# Tuning a nanobody against a DUF4258 domain-containing protein

The target is a bacterial DUF4258 domain-containing protein: MGRRDCFMTMVDSPMMEFTLSKHAEDTMREREIDFAWLVATMEAPEATELHPDDSTLIYAFRRIPEFGNRVLRVVYNQTRTPPHIVTAYFDRTAGGKL

The starting binder is a nanobody (VHH) of 124 residues: DVQLVESGGGLVQPGGSLRLSCAASGFTISTYTMGWFRQAPGKEREFIGAIIRGRGVKYYAVSEKGRFTISRDNSKNTLYLQMNSLRPEDTAVYYCAASRGSSFPRDPESYDYWGQGTLVTVSS

Folding the sequences together gives this model.
């Protein structure tokens, strides 16, 4: 824990709520992305980055042990309340960085 | 002997608020993904949102625009749906449901157990 953790833990706290459109959900099913992998990535991302072209969007990354430690990237809109997941896919270029 | 019992439905004026409860027995609520659905007369069952087993990440249908909040109280083994700014279009029978699986919470087929429903009527 570290400190009293109101500050440090809150900085590291997982995302606890989100929305996901039916279309984005259907796309993830087509890509065979398990919903549990999406949840794990939002709860405990190993890395996050601001989207290079759209400052309303954030990338969240997590290795998925059940799928060969491939990196799932989740793209979400941080300006929405709750945050809105736009898409998710396996990121072939991020594996070496994590 | 799993059982889900909704309560708290009733008649409410437009713009009002209502809190629904779903009392669970026969299982520990935090080990299941718990969802709320509703079904208006003549319409298909509509997903509202879910609270995911374990840490309790919440997943909401986009259509709710933040008017509805899902919560659970593990000490009471009870799921809640707080509904604010109610409109006549929110009139429906509201159902809670429980799933052990990891399938998408929006799919009614993902849920193993369902409550009997509680009627919410929004009318002047």
């Amino acid at each position: 824990m570290g400190r009293r953790d109101c500050f440090m833990t809150m900085v590291d706290s997982p995302m606890m709520e989100f929305t996901l459109s039916k279309h984005a959900e259907d796309t993830m099913r087509e890509r065979e992305i398990d919903f549990a992998w999406l949840v794990a990535t939002m709860e405990a991302p190993e890395a996050t980055e601001l989207h290079p072209d759209d400052s309303t969007l954030i990338y969240a990354f997590r290795r998925i042990p059940e799928f060969g430690n491939r990196v799932l990237r989740v793209v979400y809109n941080q300006t929405r309340t709750p945050p809105h997941i736009v898409t998710a896919y396996f990121d072939r270029t991020a594996g070496g960085k994590l | 002997d799993v059982q889900l019992v909704e309560s708290g439905g009733g008649l409410v004026q437009p713009g009002g608020s209502l809190r629904l409860s779903c009392a669970a027995s026969g299982f520990t609520i935090s080990t299941y993904t718990m969802g709320w659905f509703r079904q208006a007369p003549g319409k298909e069952r509509e997903f509202i949102g879910a609270i995911i087993r374990g840490r309790g990440v919440k997943y909401y249908a986009v259509s709710e625009k933040g008017r509805f909040t899902i919560s659970r109280d593990n000490s009471k083994n009870t799921l809640y749906l707080q509904m604010n700014s109610l409109r006549p279009e929110d009139t429906a029978v509201y159902y809670c449901a429980a799933s052990r699986g990891s399938s998408f919470p929006r799919d009614p087929e993902s849920y193993d157990y369902w409550g009997q429903g509680t009627l919410v009527t929004v009318s002047s």

Numbering runs sequentially along each chain and follows no antibody scheme. All structures here are predicted, and every verdict on binding is computed from them rather than measured.

The target site combines a strand, Glu17 to Leu20, with a helical surface where hydrophobic Met28, Phe35 and Val39 lie among charged Glu25, Arg29 and Glu43. A loop contributes Glu32 and Asp34.

The binder pairs with the target strand through the backbone of Lys58 and Tyr60. In its CDR2 loop, Ile52, Val57 and Tyr59 cover hydrophobic target residues. In CDR3, Phe104 and Pro105 rest on target Phe35, and Asp107 forms a salt bridge with target Arg29. Each step modifies the incumbent, the best design so far.

## Step 1. S102T and R106W

Should S102T and R106W be adopted, the target is predicted to be held more tightly. In CDR3, Arg106 lies against target Lys22 and Glu25, whereas Trp106 spreads over Leu20, Glu25, Met28 and Phe35, a largely hydrophobic patch that plausibly suits an indole ring. Binder Ser102 only grazes the target, but Thr102 hydrogen-bonds to target Asp34, as the neighboring Ser103 now does too. Either substitution could supply the gain, and both are carried forward.

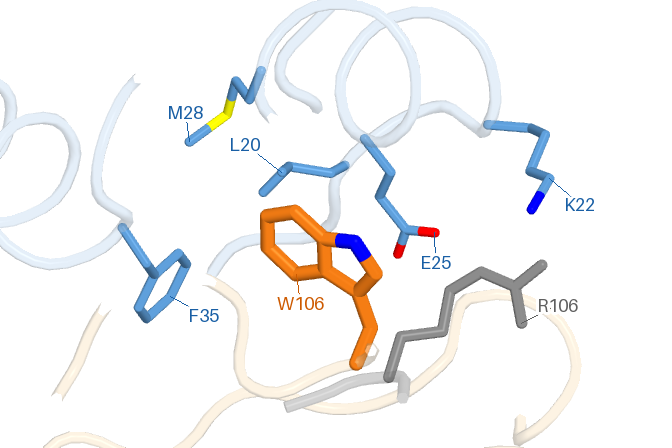
R106W among target Leu20, Glu25, Met28 and Phe35, with the old side chain gray, the new one orange and target residues blue. These views use one predicted model apiece and draw its polar contacts as dashes; the text counts only contacts that most of the models share.

## Step 2. Y59F and P105M

Once Y59F and P105M are made, the binder is expected to bind far more loosely. Phe59 lacks the hydroxyl with which Tyr59 bonds to target Glu25, and Met105 replaces a rigid ring on target Phe35 with a flexible chain. The variant cannot be placed reliably on the target, so the cause remains open. The incumbent stays.

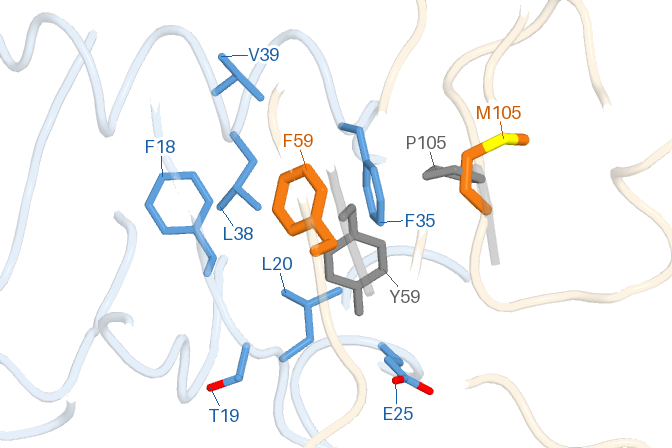
Y59F and P105M near target Leu20, Glu25 and Phe35.

## Step 3. T102Q and W106R

For the binder carrying T102Q and W106R, predicted association is disfavored relative to the incumbent. Gln102 still touches target Ala36, but neither it nor Ser103 bonds to target Asp34. Arg106 gains a salt bridge to target Glu25 while leaving Met28 and Phe35. The new charge pair apparently fails to repay these losses, and neither substitution is kept.

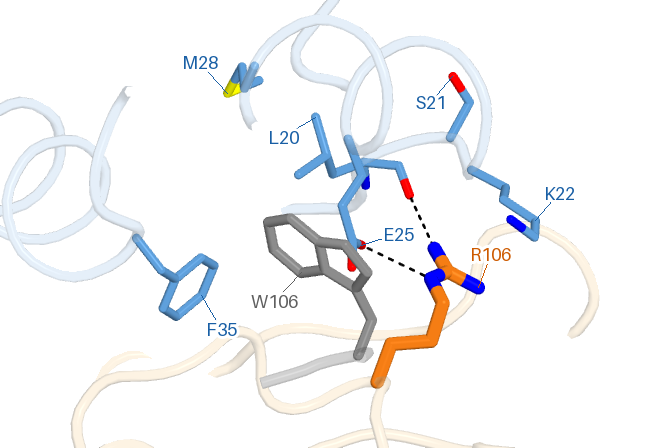
W106R beside target Leu20, Lys22, Glu25, Met28 and Phe35.

## Step 4. R55V and T102I

If R55V and T102I were made, modelled binding would be severely compromised. In the incumbent, Arg55 of CDR2 forms a salt bridge with target Glu43, which the short, neutral Val55 scarcely reaches. Ile102 keeps contact with target Ala36 but has no hydroxyl for Asp34. Each substitution removes a partner for a target carboxylate, so both may contribute. The pair is discarded.

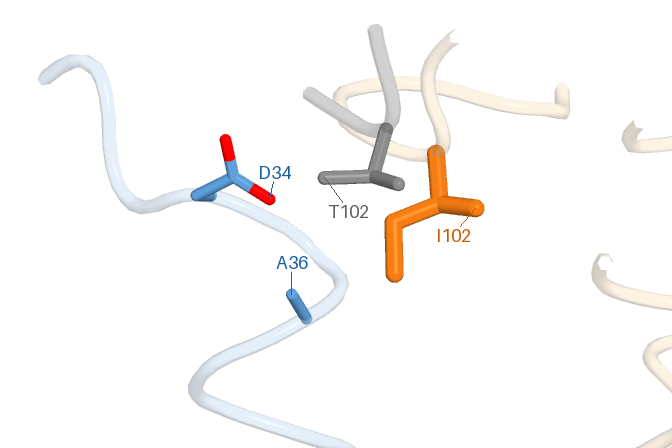
T102I next to target Asp34 and Ala36.

## Step 5. S103T and W106R

When it comes to S103T and W106R, predicted binding gets much worse. Binder Ser103 hydrogen-bonds to target Asp34 and pairs its backbone with that of Phe35. Thr103 merely brushes target Phe35, perhaps because its branched side chain fits poorly. Arg106 again trades hydrophobic cover for polar contacts, and binder Arg55 loses its salt bridge. The incumbent is retained.

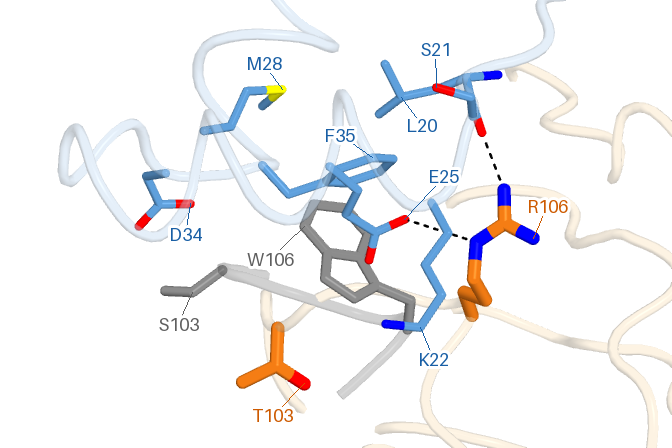
W106R and S103T with target Glu25, Met28, Asp34 and Phe35.

## Step 6. R55N and W106R

Should R55N and W106R be adopted, the target is expected to be held far more weakly. Asn55 has no charge to offer target Glu43, and Arg106 removes the ring that covers target Met28 and Phe35. Weakening both loops at once is a plausible cause, though no dependable arrangement of the complex emerges to confirm it. Neither change survives.

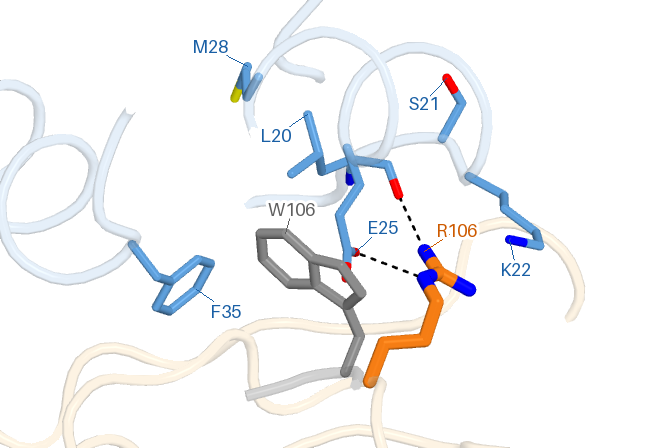
W106R and the target surface around Leu20, Glu25 and Phe35.

## Step 7. T102I and S103F

Once T102I and S103F are introduced, the binder is predicted to grip much more loosely. Both binder hydroxyls directed at target Asp34 disappear, and the nanobody settles in a different orientation. There Ile102 lies against target Glu32 and Asp34, while Phe103 hardly meets target Phe35. Nonpolar side chains seem a poor match for this acidic loop, and the incumbent stands.

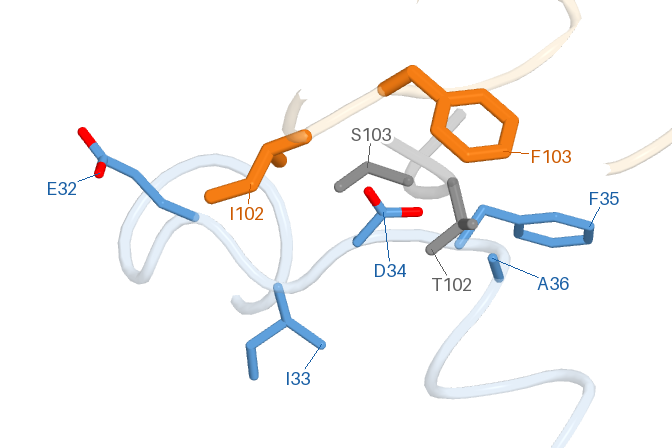
T102I and S103F near target Glu32, Asp34 and Phe35, with the old binder laid onto the new pose.

## Step 8. I29L and W106R

For the binder carrying I29L and W106R, computed association is strongly disfavored. Binder position 29, in CDR1, makes no lasting target contact with either side chain. Arg106 bonds to target Glu25 and the Leu20 backbone but abandons Met28 and Phe35, while binder Arg55 and Ser103 lose their bonds to target carboxylates. Removal of the tryptophan is the likelier cause, although an indirect effect of Leu29 cannot be excluded. Both are dropped.

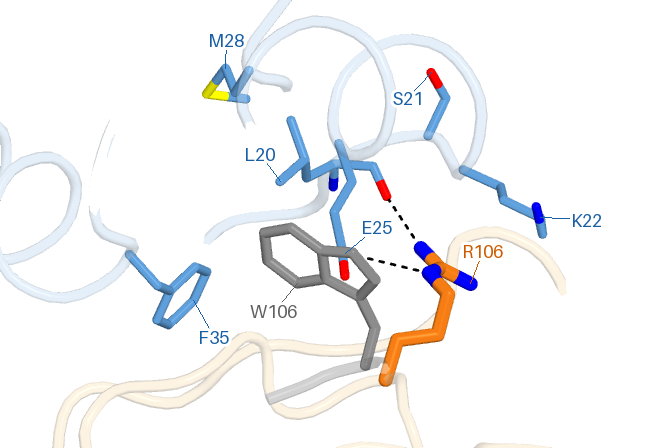
W106R facing target Leu20, Lys22, Glu25 and Met28.

## Step 9. D107W and E109G

If D107W and E109G were made, predicted binding would be compromised. Trp107 can lean on target Arg29 but cannot reproduce the salt bridge made by Asp107. Binder position 109 has no persistent target contact before or after. The lost charge pair is thus the most direct explanation, and the incumbent remains.

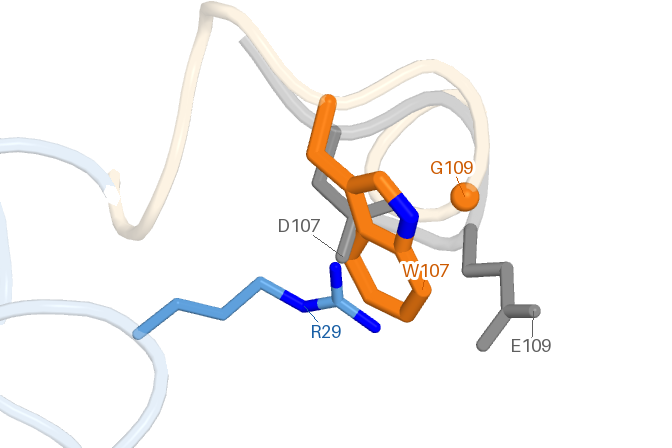
D107W and E109G with target Arg29.

## Step 10. R55P and S103R

With R55P and S103R, modelled binding gets worse. Pro55 gives up the salt bridge to target Glu43 and only skims Met15. Arg103 preserves the backbone pairing with target Phe35 and reaches the backbone of Glu32, but it lies against Asp34 without a hydrogen bond. The new bond appears insufficient to offset the losses, so the pair is set aside.

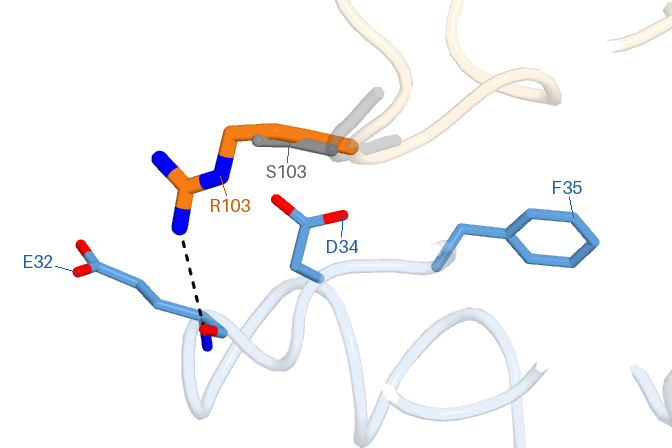
S103R beside target Glu32, Asp34 and Phe35.

## Step 11. S103L

Should S103L be adopted, the predicted hold on the target will be far weaker. Leu103 keeps the backbone bond to target Phe35 but sets hydrocarbon against Asp34, where serine supplies a hydrogen bond. Binder Phe104 also loses touch with target Glu32. This lone substitution isolates position 103 and suggests that its small, polar side chain matters even when the backbone pairing is intact. Serine stays.

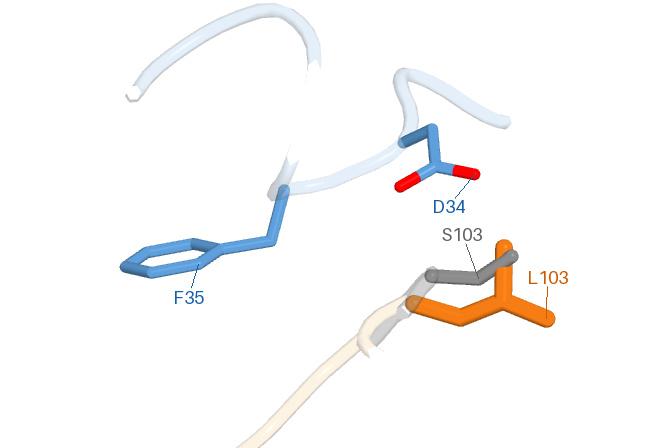
S103L against target Asp34 and Phe35.

## Step 12. D107G and S110A

Once D107G and S110A are in place, the binder is expected to bind far more loosely. Gly107 has no side chain for target Arg29 and may also make CDR3 more flexible. Binder position 110 has no regular target contact in either form, while binder Tyr59 loses its bond to target Glu25. As in step 9, the missing salt bridge is a likely contributor. The incumbent is unchanged.

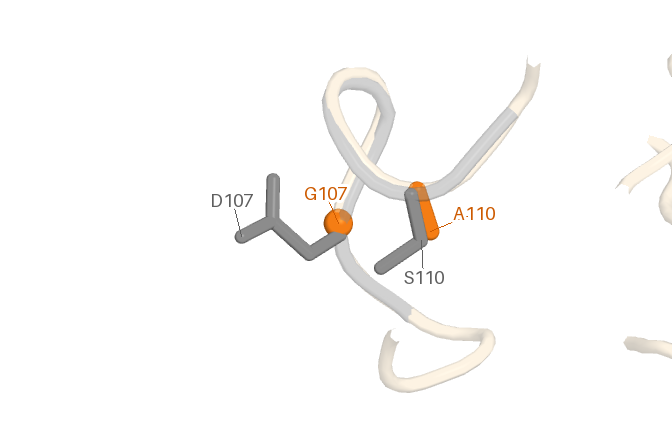
D107G and S110A, with the old binder laid onto the new pose and no target residue close enough to draw.

## Step 13. I52V and V57F

For the binder carrying I52V and V57F, association is predicted to be less favorable than for the incumbent. Both sites lie in CDR2, where the smaller Val52 still meets target Phe35 and the larger Phe57 still meets target Val39. These unchanged partners do not explain the decline. Neither substitution is retained.

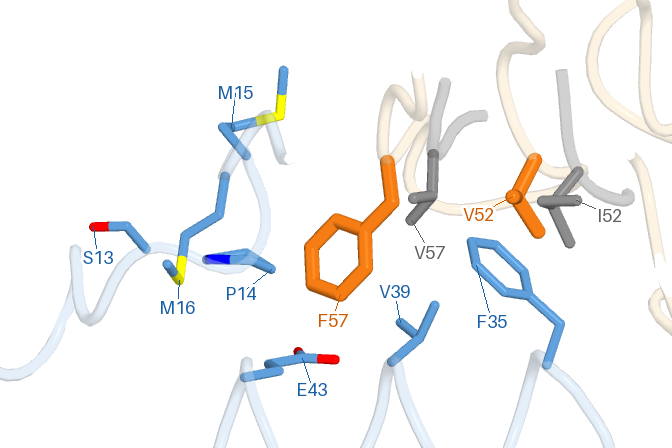
V57F and I52V near target Met16, Phe35, Val39 and Glu43.

## Step 14. S103Y and F104L

If S103Y and F104L were made, computed binding would suffer greatly. The binder docks differently, with Tyr103 resting on target Glu32 and Ile33 and no longer bonding to Asp34 and Phe35. Leu104 touches target Glu25, whereas Phe104 lies on target Arg29 and Glu32. The result fits a need for serine at 103, although the share due to Leu104 is unknown. The variant is rejected.

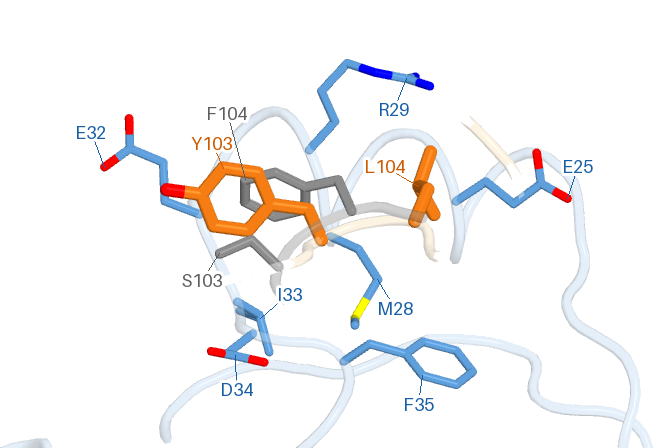
S103Y and F104L among target Glu25, Arg29, Glu32, Ile33 and Asp34.

## Step 15. I52R and P105Y

As for I52R and P105Y, predicted binding gets much worse. Binder Ile52 and Pro105 both sit against target Phe35. A charge at one position and a bulky ring at the other may disrupt this hydrophobic contact, but the modelled complex is too uncertain to show how. The incumbent carries on.

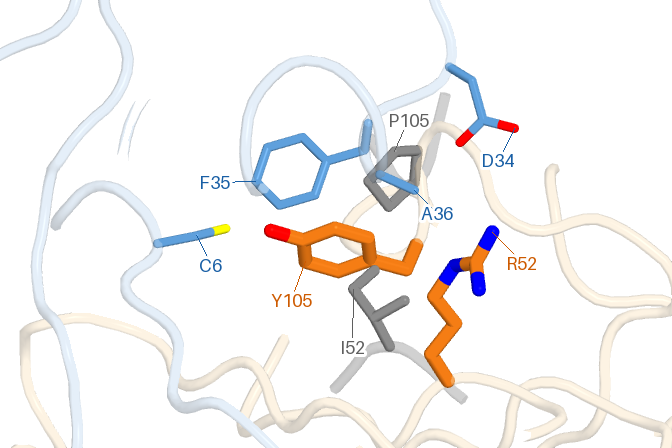
P105Y and I52R around target Asp34, Phe35 and Ala36.

## Step 16. F104L and P105G

Should F104L and P105G be adopted, the target is predicted to be held much more weakly. Leu104 removes the aromatic ring from target Arg29 and Glu32, and Gly105 has no side chain for target Phe35. As with the earlier replacements of Pro105, no trustworthy docking results. Proline may hold CDR3 in shape, though each of those variants also has a second substitution. Both original residues stay.

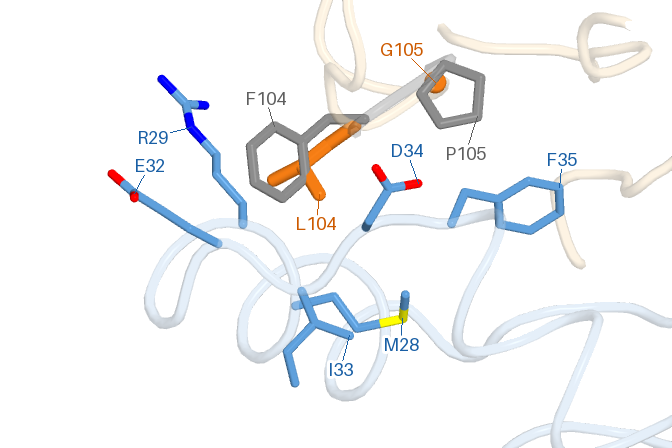
F104L and P105G beside target Arg29, Glu32 and Phe35.

## Step 17. I52M and Y59H

Once I52M and Y59H are made, the binder is expected to bind more tightly. Met52 meets target Phe35, as isoleucine does. His59, like tyrosine, lies on target Thr19, Leu20 and Phe35 and hydrogen-bonds to Glu25. A flexible chain and a smaller ring may fit more comfortably, but the contacts reveal neither the cause nor the responsible substitution. Both enter the incumbent.

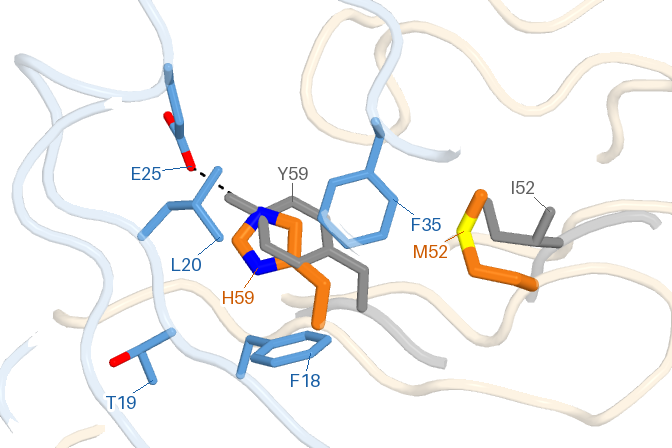
Y59H and I52M with target Thr19, Leu20, Glu25 and Phe35.

## Step 18. H59L

For the binder carrying H59L, predicted association is favored over the incumbent. Leu59 keeps the contacts with target Thr19, Leu20 and Phe35 and adds Phe18. The hydrogen bond to target Glu25 is lost, as is a contact between binder Phe104 and target Met28. Hydrophobic fit at 59 apparently outweighs the polar bond, which suggests that the missing hydroxyl alone does not account for step 2. Leu59 is carried forward.

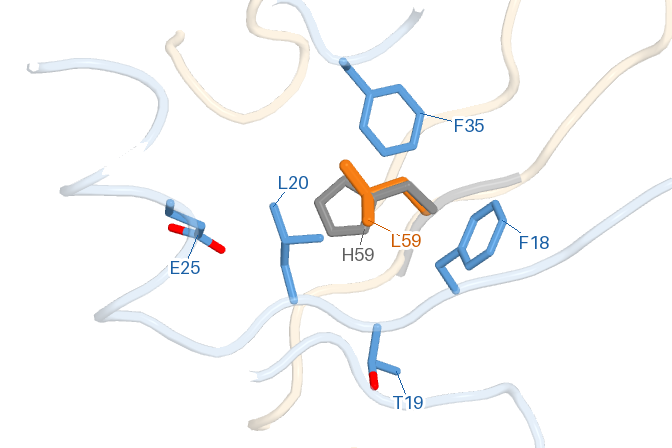
H59L among target Phe18, Thr19, Leu20, Glu25 and Phe35.

## Step 19. P105F and W106N

If P105F and W106N were made, predicted binding would be badly compromised. The incumbent's Trp106 covers target Leu20, Met28 and Phe35 and bonds to the Glu25 backbone. Asparagine is probably too small and polar to replace it, while Phe105 removes the proline's constraint on the loop. The variant finds no convincing placement, so its contacts are unknown, and it is not kept.

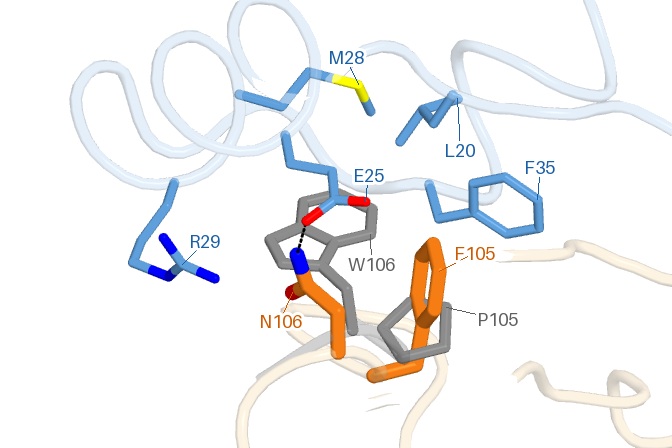
W106N and P105F near target Leu20, Glu25, Met28 and Phe35.

## What this target wants from a binder

The best design combines I52M, Y59L, S102T and R106W, and is predicted to bind far better than the starting nanobody, with a confidently modelled interface.

Its sequence is: DVQLVESGGGLVQPGGSLRLSCAASGFTISTYTMGWFRQAPGKEREFIGAIMRGRGVKLYAVSEKGRFTISRDNSKNTLYLQMNSLRPEDTAVYYCAASRGTSFPWDPESYDYWGQGTLVTVSS

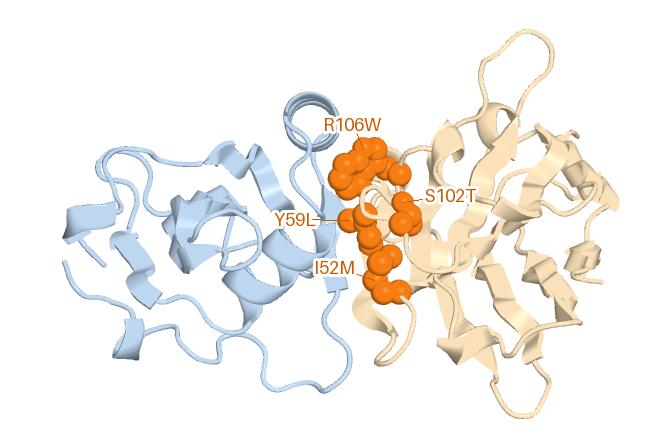
The whole final complex, with the target pale blue, the binder pale orange and side chains that differ from the start as orange spheres.

The predictions favor a binder that pairs with the target strand through the backbone of residues 58 and 60 and surrounds target Phe35 with hydrophobic side chains: Met52, Leu59, Pro105 and Trp106. At 59, leucine is preferred to a hydrogen-bonding histidine. At 106, a broad aromatic ring appears preferable to arginine, although that evidence, like the evidence for Met52, Val57, Phe104 and Pro105, comes from paired substitutions.

Around this center, the predictions favor polar partners for the target's charges. The clearest case is binder Ser103, whose small side chain bonds to target Asp34. Paired substitutions also support a positive Arg55 opposite target Glu43 and a negative Asp107 opposite target Arg29. Binder Thr102 accompanies an early gain but is not among the main contacts of the final complex.

The changes to avoid, on these predictions, are enlarging Ser103, replacing Pro105 or Trp106, and removing the charge from either salt bridge. Added hydrophobicity seems useful on the patch around target Leu20 and Phe35, and costly where it displaces a partner of target Asp34, Glu43 or Arg29.